The target is the HTH-type transcriptional regulator/antitoxin HigA from Algoriphagus, possibly a single domain of it.

Target sequence: MDRDLPEVDPVEMIKIRMEDFGFNTTTLAKENGDKGTVSKVLNYKQSLSLAMIRKFSHLLKIPAERLIKEYPLKKAI

Starting nanobody (VHH), numbered sequentially along the chain: QVQLVESGGGLVQVGGSLRLSCVVSGSSFQHNMFGWYRQAPGKRREMVADILYLFYNVYAGSVKGRFTISRDNAKKTSYLQMNNVKPEDTGVYYCRLLETQDYWGQGTQVTVSS

Predicted structure:
Amino acid sequence: MDRDLPEVDPVEMIKIRMEDFGFNTTTLAKENGDKGTVSKVLNYKQSLSLAMIRKFSHLLKIPAERLIKEYPLKKAI
Amino acid sequence: QVQLVESGGGLVQVGGSLRLSCVVSGSSFQHNMFGWYRQAPGKRREMVADILYLFYNVYAGSVKGRFTISRDNAKKTSYLQMNNVKPEDTGVYYCRLLETQDYWGQGTQVTVSS
């Protein structure tokens, strides 16, 4: 049966698990690259790279299959 | 919709043991991330234990060696075995299923008395 609410997408999953483990954008960026890139990903302005999927899956304890799901991005400014 | 119902809370003496249960009901049983969280009065909700997709368990440092999380997929049930409880373990315990949505139970009170 169809649901009205959208599924938790990869970015939402990352945000949820960041809260669970006490990460913020700065502390997450230390593990995964520059803060600007992490911020763009978290704001739907840039897609997750395979490297980021691997790092976030390990760091935030997220099954990789949840991070490879397709999701829409915002238009570039 | 998906519902999570916690049970097994109550009063327990310091050093005692308690087992919490969480039964999942609803249309979906994809529970890649199933866990227990707790909230003490005046504090933020914190992770206690989490079961990951690959049978990898994560525990808060304050409960390692004392608490054990487990699950029974046939019964759609998660368990939190609390041993050697301390006063700081007092709080409301919530089970959580992070599946297609982020589902939470209503909570069960655990009170550790000295």

All structures and binding effects described here are computed, not measured.

## Candidate 1: T100R + Q101V

T100R + Q101V, in the binder's CDR3, is predicted to make no real difference. The starting design has no reliable placement on the target, so there are no old contacts to compare. In the candidate, R100 forms a salt bridge with target E7 and a backbone hydrogen bond with target V8, while V101 rests against target L5. These pairings look chemically sensible but bring no overall gain, and the starting design remains the template, the sequence on which the next mutations are made.

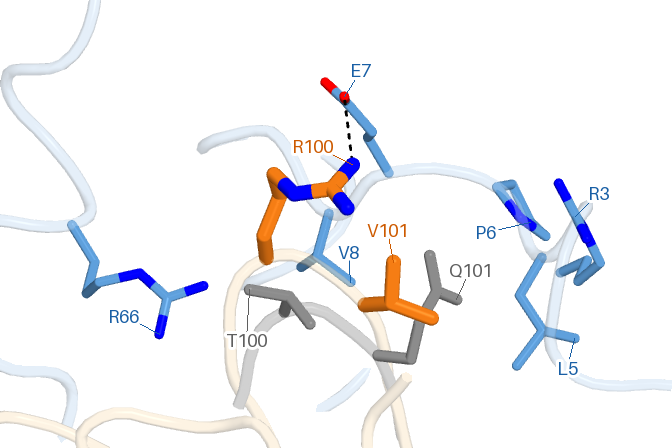
T100R + Q101V near target L5, E7 and V8, with old side chains in gray, new ones in orange and target residues in blue. In every panel, a dashed line is a polar contact in that particular model; the discussion ignores those that don't recur across predictions.

## Candidate 2: M33N + L52M

The prediction for M33N + L52M is that it helps. N33, in CDR1, hydrogen-bonds to the backbone of target K61, and M52, in CDR2, lies against the target loop at K61, I62 and P63. A small amide suits an exposed backbone group, and flexible methionine can follow an uneven surface, so the two plausibly help seat the binder on this loop. Their contributions cannot be separated. Both are carried into the new template.

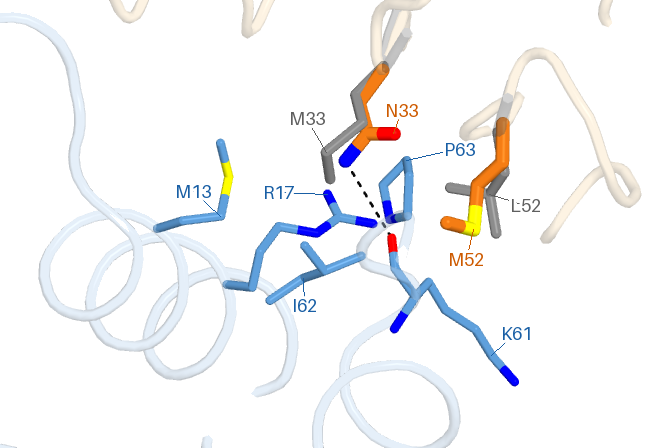
M33N + L52M with target M13, R17, K61, I62 and P63.

## Candidate 3: F55N + Q101Y + D102F

F55N + Q101Y + D102F is predicted to be harmful. In the template, F55 in CDR2 grazes target P63, Q101 hydrogen-bonds to the backbone of target P6, and D102 lightly meets target V8 and I16. The candidate cannot be placed with confidence. Two adjacent aromatic rings may be too bulky for this part of CDR3, but no new contacts are available to check that idea. The template stays.

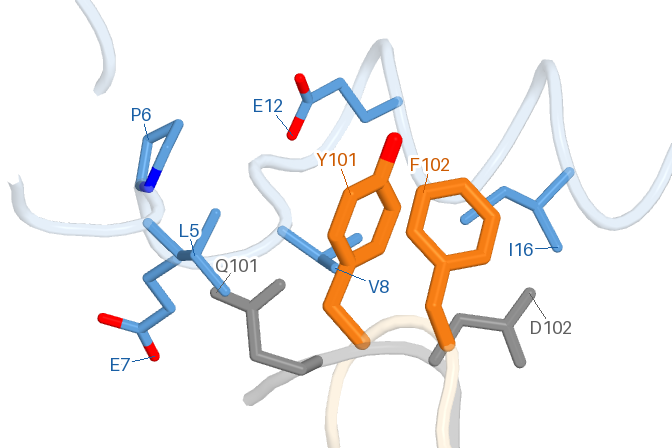
Q101Y + D102F overlaid on the template's pose, near target L5, P6, V8 and I16.

## Candidate 4: Y56W + R96G + T100N

Y56W + R96G + T100N comes out as very harmful to predicted binding. Beforehand, Y56 in CDR2 leans on and hydrogen-bonds to target K61. In CDR3, R96 forms a salt bridge with target D20, and T100 contacts target E7 while pairing backbones with target V8. Afterwards there is no dependable pose. R96G is a reasonable suspect, because glycine removes the charge and loosens the backbone, though the other mutations may contribute. None is kept.

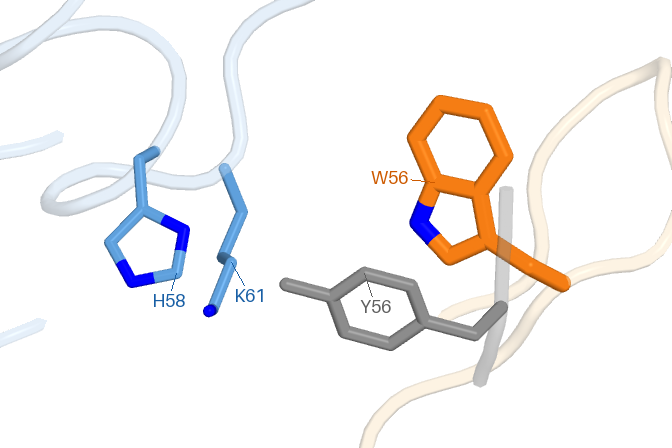
Y56W superimposed on the template's pose beside target H58 and K61.

## Candidate 5: D50F + F55W + Y56F

Three CDR2 mutations, D50F + F55W + Y56F, are together expected to be strongly harmful. The template's D50 forms a salt bridge with target R17, which phenylalanine cannot reproduce. Y56F removes the hydroxyl available for bonding to target K61, and F55W enlarges a ring near target P63. With no credible placement for the candidate, the loss of polar pairings is only a likely explanation. The template is unchanged.

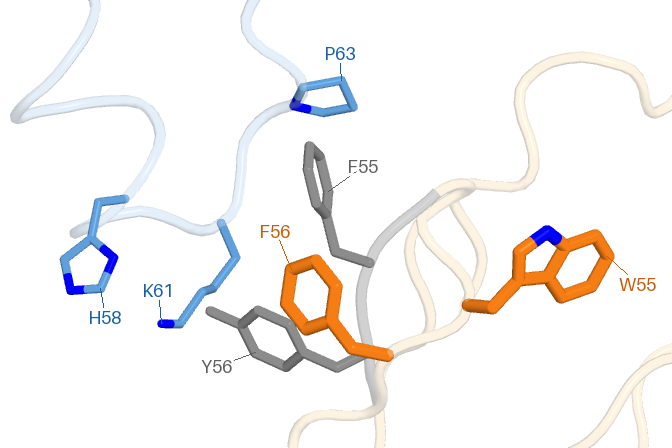
F55W + Y56F laid over the template's pose, with target H58, K61 and P63.

## Candidate 6: D50Q + D102E

A large harmful effect is predicted for D50Q + D102E. Glutamine keeps binder position 50 polar but lacks the negative charge that pairs with target R17. Glutamate lengthens an acidic side chain that sits at the edge of the target's nonpolar V8 and I16. The candidate has no well-defined pose. The result suggests that polarity alone is insufficient opposite target R17, although D102E could share the blame. Neither mutation goes forward.

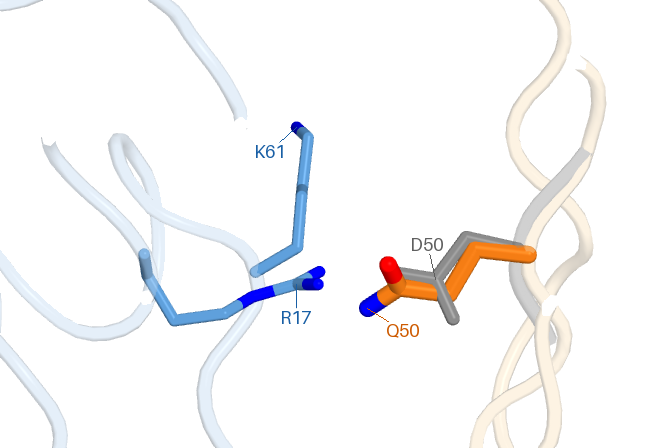
D50Q placed on the template's pose near target R17 and K61.

## Candidate 7: V58A + Q101A + D102V

V58A + Q101A + D102V is predicted to be helpful. A101 gives up glutamine's hydrogen bond to the backbone of target P6 and instead sits against target L5. V102 keeps the light contacts with target V8 and I16 and also brushes L5. Small nonpolar residues probably suit this hydrophobic patch better than an amide and an acid, which are costly to take out of water.

In CDR2, A58 trades valine's firmer contact with target K61 for faint ones with target F21 and K61. Elsewhere, binder M47 gains contact with target D20, and binder F55 with target K61. Binder M52 moves from target K61 and I62 toward R17, and binder N33 loses its hydrogen bond. With so much readjustment, the gain belongs to the whole set, which becomes the template.

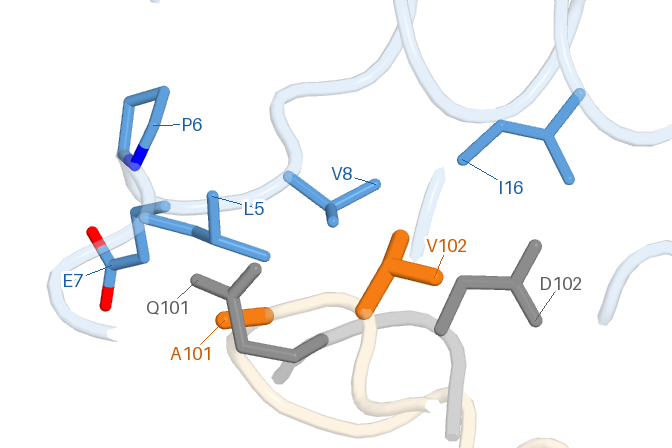
Q101A + D102V alongside target L5, P6, V8 and I16.

## Candidate 8: L54I + E99Y

In the predictions, L54I + E99Y is severely harmful. L54 in CDR2 has no persistent target contact, and E99 in CDR3 hydrogen-bonds to target R66 through its backbone, which tyrosine could in principle also do. Yet the candidate loses any reliable placement. The contacts do not explain this; altered loop shape or the loss of an acid near target R66 are possibilities. The template is retained.

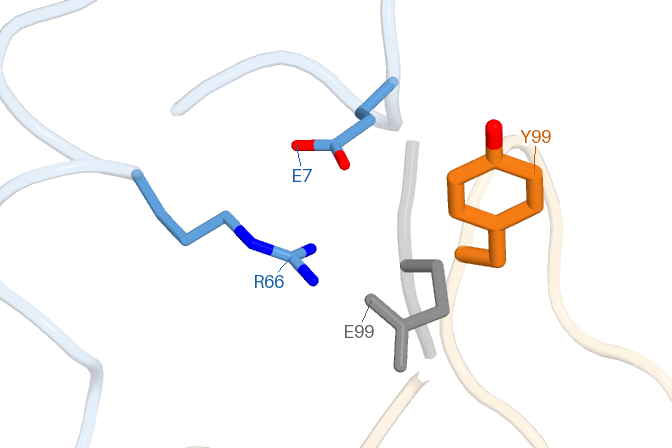
E99Y with target E7 and R66.

## Candidate 9: R96S + V102I

R96S + V102I is predicted to be very harmful. Serine has neither the reach nor the charge for binder R96's salt bridge with target D20, while isoleucine adds just one carbon near target L5, V8 and I16. No trustworthy pose emerges. As in candidate 4, a large loss accompanies removal of R96, suggesting that its salt bridge outweighs any repulsion from nearby target R17. Both mutations are dropped.

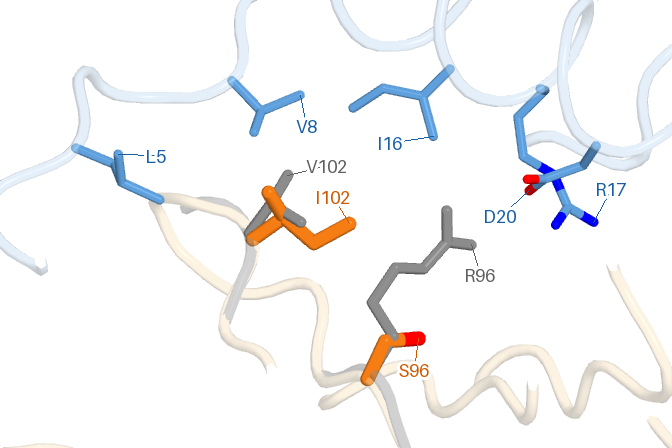
R96S + V102I overlaid on the template's pose, with target V8, I16, R17 and D20.

## Candidate 10: N33A + F55L

For N33A + F55L, the computed effect is strongly harmful. In the template, F55 covers target K61, I62 and P63, while N33 only skims target R66. Neither replacement holds a consistent target contact. Losing the ring is the most visible change, but N33 might also support the binder's own loops, so the damage cannot be assigned to F55L alone. The template keeps both residues.

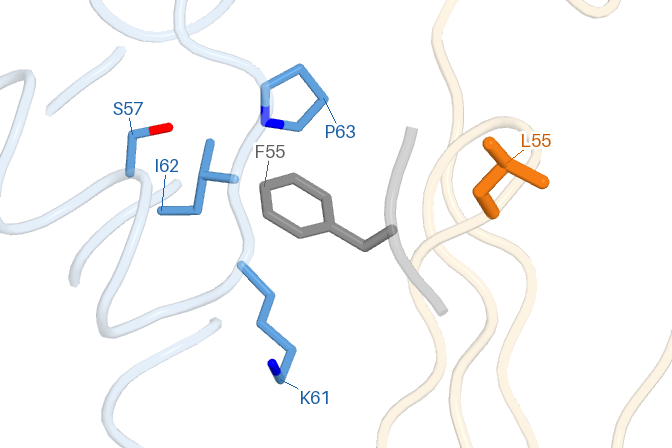
F55L beside target S57, K61, I62 and P63.

## Candidate 11: Y56D + A58W

Y56D + A58W, in CDR2, is helpful according to the prediction. Where A58 hardly reaches target F21 and K61, W58 lies against both. A broad indole ring is a natural partner for a phenyl ring and the aliphatic stem of a lysine. Binder position 56 has no lasting target contact before or after, and binder D50 is no longer close to the like-charged target D20. The added packing is an appealing explanation, though it is not isolated from Y56D. This candidate becomes the template.

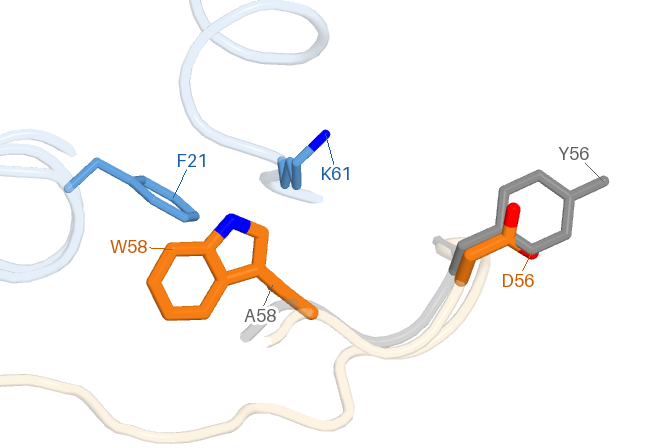
Y56D + A58W with target F21 and K61.

## Candidate 12: D50W + Y53P

D50W + Y53P is expected to do great harm. W50 still touches target R17, but the salt bridge is gone, and P53 loses tyrosine's faint contacts with target P63 and E65. Binder M52 shifts from target R17 to K61, binder W58 leaves target K61, and binder L98 leaves target I16. Proline may distort CDR2, but the result also fits the large losses in the other candidates lacking D50. The template stands.

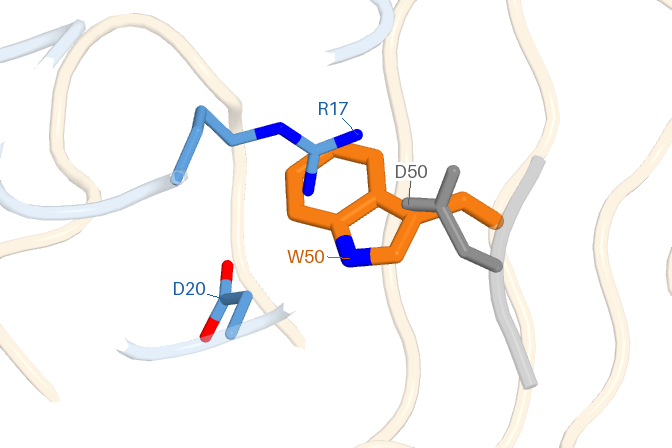
D50W next to target R17 and D20.

## Candidate 13: F55G + W58T

F55G + W58T is predicted to be harmless, with no gain. G55 gives up the contacts with target K61, I62 and P63, and T58 retains only target F21. Binder M52 also loses target R17, and binder E99 its bond to target R66. CDR1 may compensate: the backbones of Q30 and H31 now bond to target R66, and H31 meets target E65. Binder F55 therefore seems dispensable in some settings, which cautions against blaming candidate 10 on the missing ring alone. The template is not replaced.

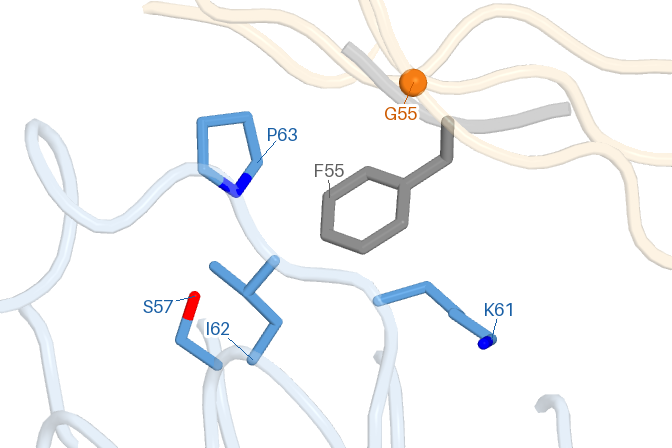
F55G near target S57, K61, I62 and P63.

## Candidate 14: W58T + T100K

Predicted binding is about the same with W58T + T100K. T58 stays against target F21 and hydrogen-bonds to target K61, perhaps making up for the lost indole surface. K100 preserves the backbone pairing with target V8, an interaction that needs no particular side chain. Binder M52 loses contact with target P63. Tryptophan is apparently not the only workable residue at 58, but the template stays as it is.

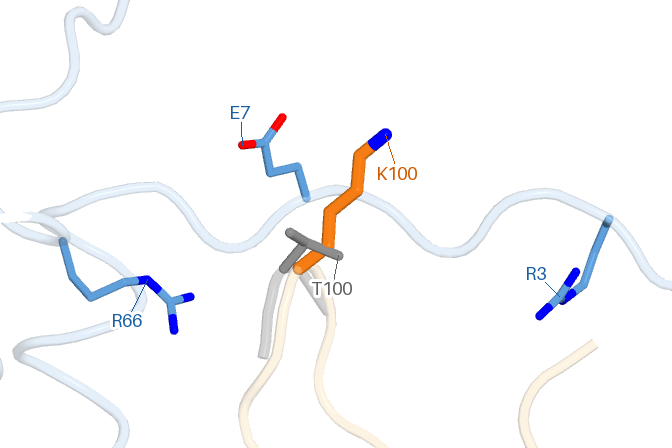
T100K with target R3, E7 and R66.

## Candidate 15: M52Q + A101F

M52Q + A101F registers as neutral in the prediction. Q52 keeps methionine's contact with target R17 but not with P63. F101 extends beyond target L5 to P6 and E7, and binder T100 also picks up target E7. A gain in CDR3 may offset a loss in CDR2, or both changes may matter little. Neither is adopted.

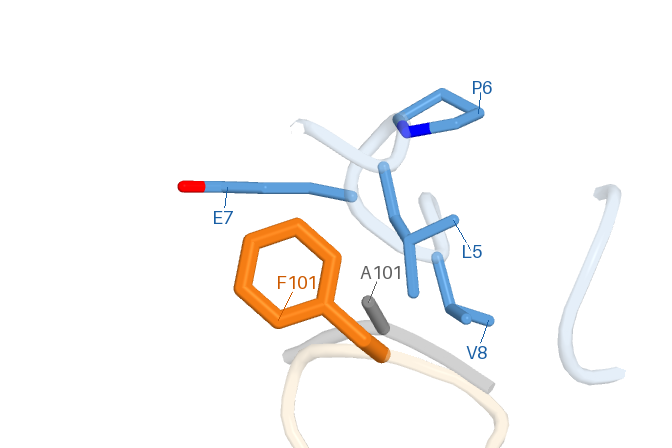
A101F along target L5, P6, E7 and V8.

## Candidate 16: Y53W + T100Y

Y53W + T100Y is expected to be harmless without being helpful. W53 turns a glancing contact with target P63 into a fuller one. Y100 lies against target E7 and keeps the backbone bond to target V8, which binder L98 now also touches. The contacts do not explain why this extra packing brings no benefit. The template carries on without these mutations.

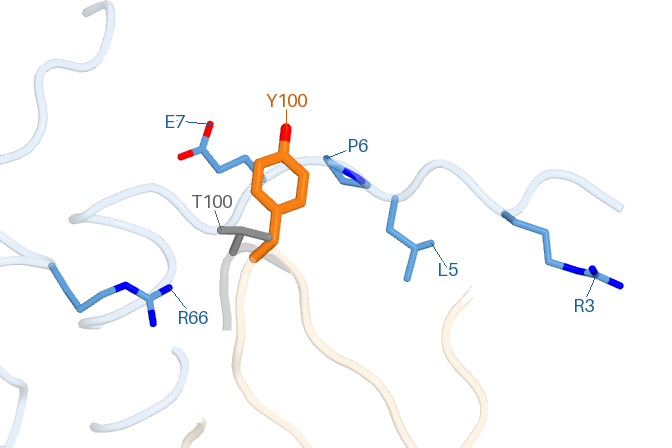
T100Y among target R3, L5, P6, E7 and R66.

## Candidate 17: F55N + L98V

F55N + L98V is predicted to be harmful. N55 loses the ring's contacts with target K61, I62 and P63. In CDR3, L98 reaches target M13 and I16, whereas the shorter V98 meets target V8 and I16, and the pose shifts. The backbone bond with target V8 passes from binder T100 to E99, and T100 moves onto target L5 and P6. Binder E99 loses target R66, and binder W58 loses target K61. This one-residue slip may reflect the shorter side chain at 98, though F55N could contribute. The template is kept.

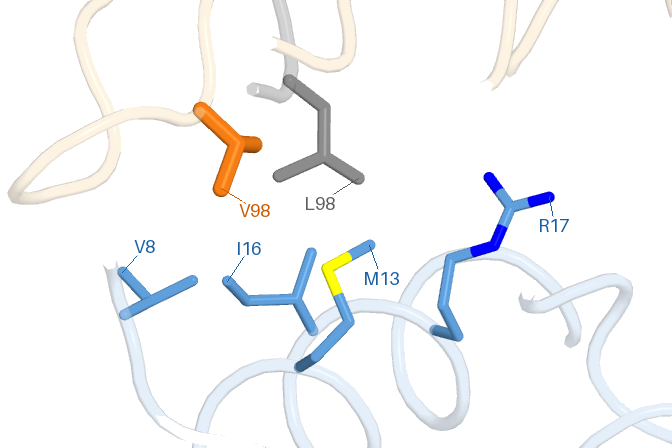
L98V with target V8, M13, I16 and R17.

## The final design and the target's preferences

The best design is candidate 11, which is predicted to be far better than the start and has a moderately confident modelled interface. Relative to the start, it carries M33N + L52M + Y56D + V58W + Q101A + D102V.

Final sequence: QVQLVESGGGLVQVGGSLRLSCVVSGSSFQHNNFGWYRQAPGKRREMVADIMYLFDNWYAGSVKGRFTISRDNAKKTSYLQMNNVKPEDTGVYYCRLLETAVYWGQGTQVTVSS

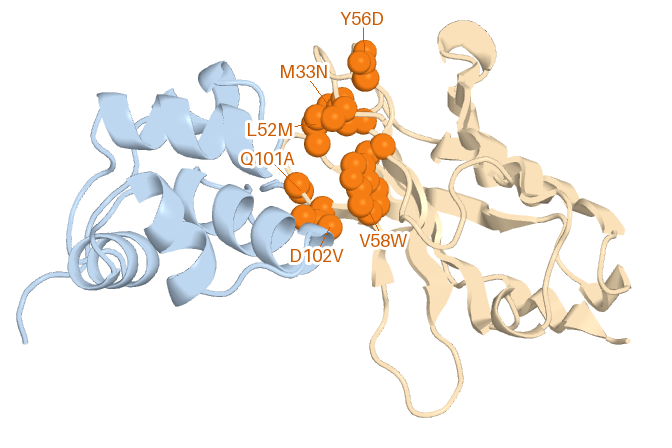
The whole final complex, with the target in pale blue, the binder in pale orange and side chains that differ from the start as orange spheres.

The predictions favor complementary charges facing the target helix: binder D50 opposite target R17, and binder R96 opposite target D20. Every candidate replacing either fares far worse, although each includes other mutations. The binder's framework supports this patch, with Y37 hydrogen-bonding to target D20 and M47 lying against target D20 and F21.

In CDR3, the favored arrangement has leucine at 98 against target M13 and I16, and backbone hydrogen bonds from E99 to target R66 and from position 100 to target V8. The side chain at 100 can vary, with lysine and tyrosine both tolerated. Nonpolar A101 and V102, together with Y103, cover target L5 and I16, and phenylalanine is also accepted at 101.

In CDR2, the best design sets M52 against target R17 and P63, F55 over target K61 to P63, and W58 against target F21 and K61. These positions look more adaptable, since glutamine at 52, glycine at 55 and threonine at 58 each appear in a neutral combination.

The predictions argue against removing either salt bridge, and suggest caution about shortening binder L98 or replacing binder N33 or E99. They give no general reward for bulk, favoring instead matched charges, a preserved CDR3 backbone pairing and nonpolar side chains over the target's hydrophobic patches.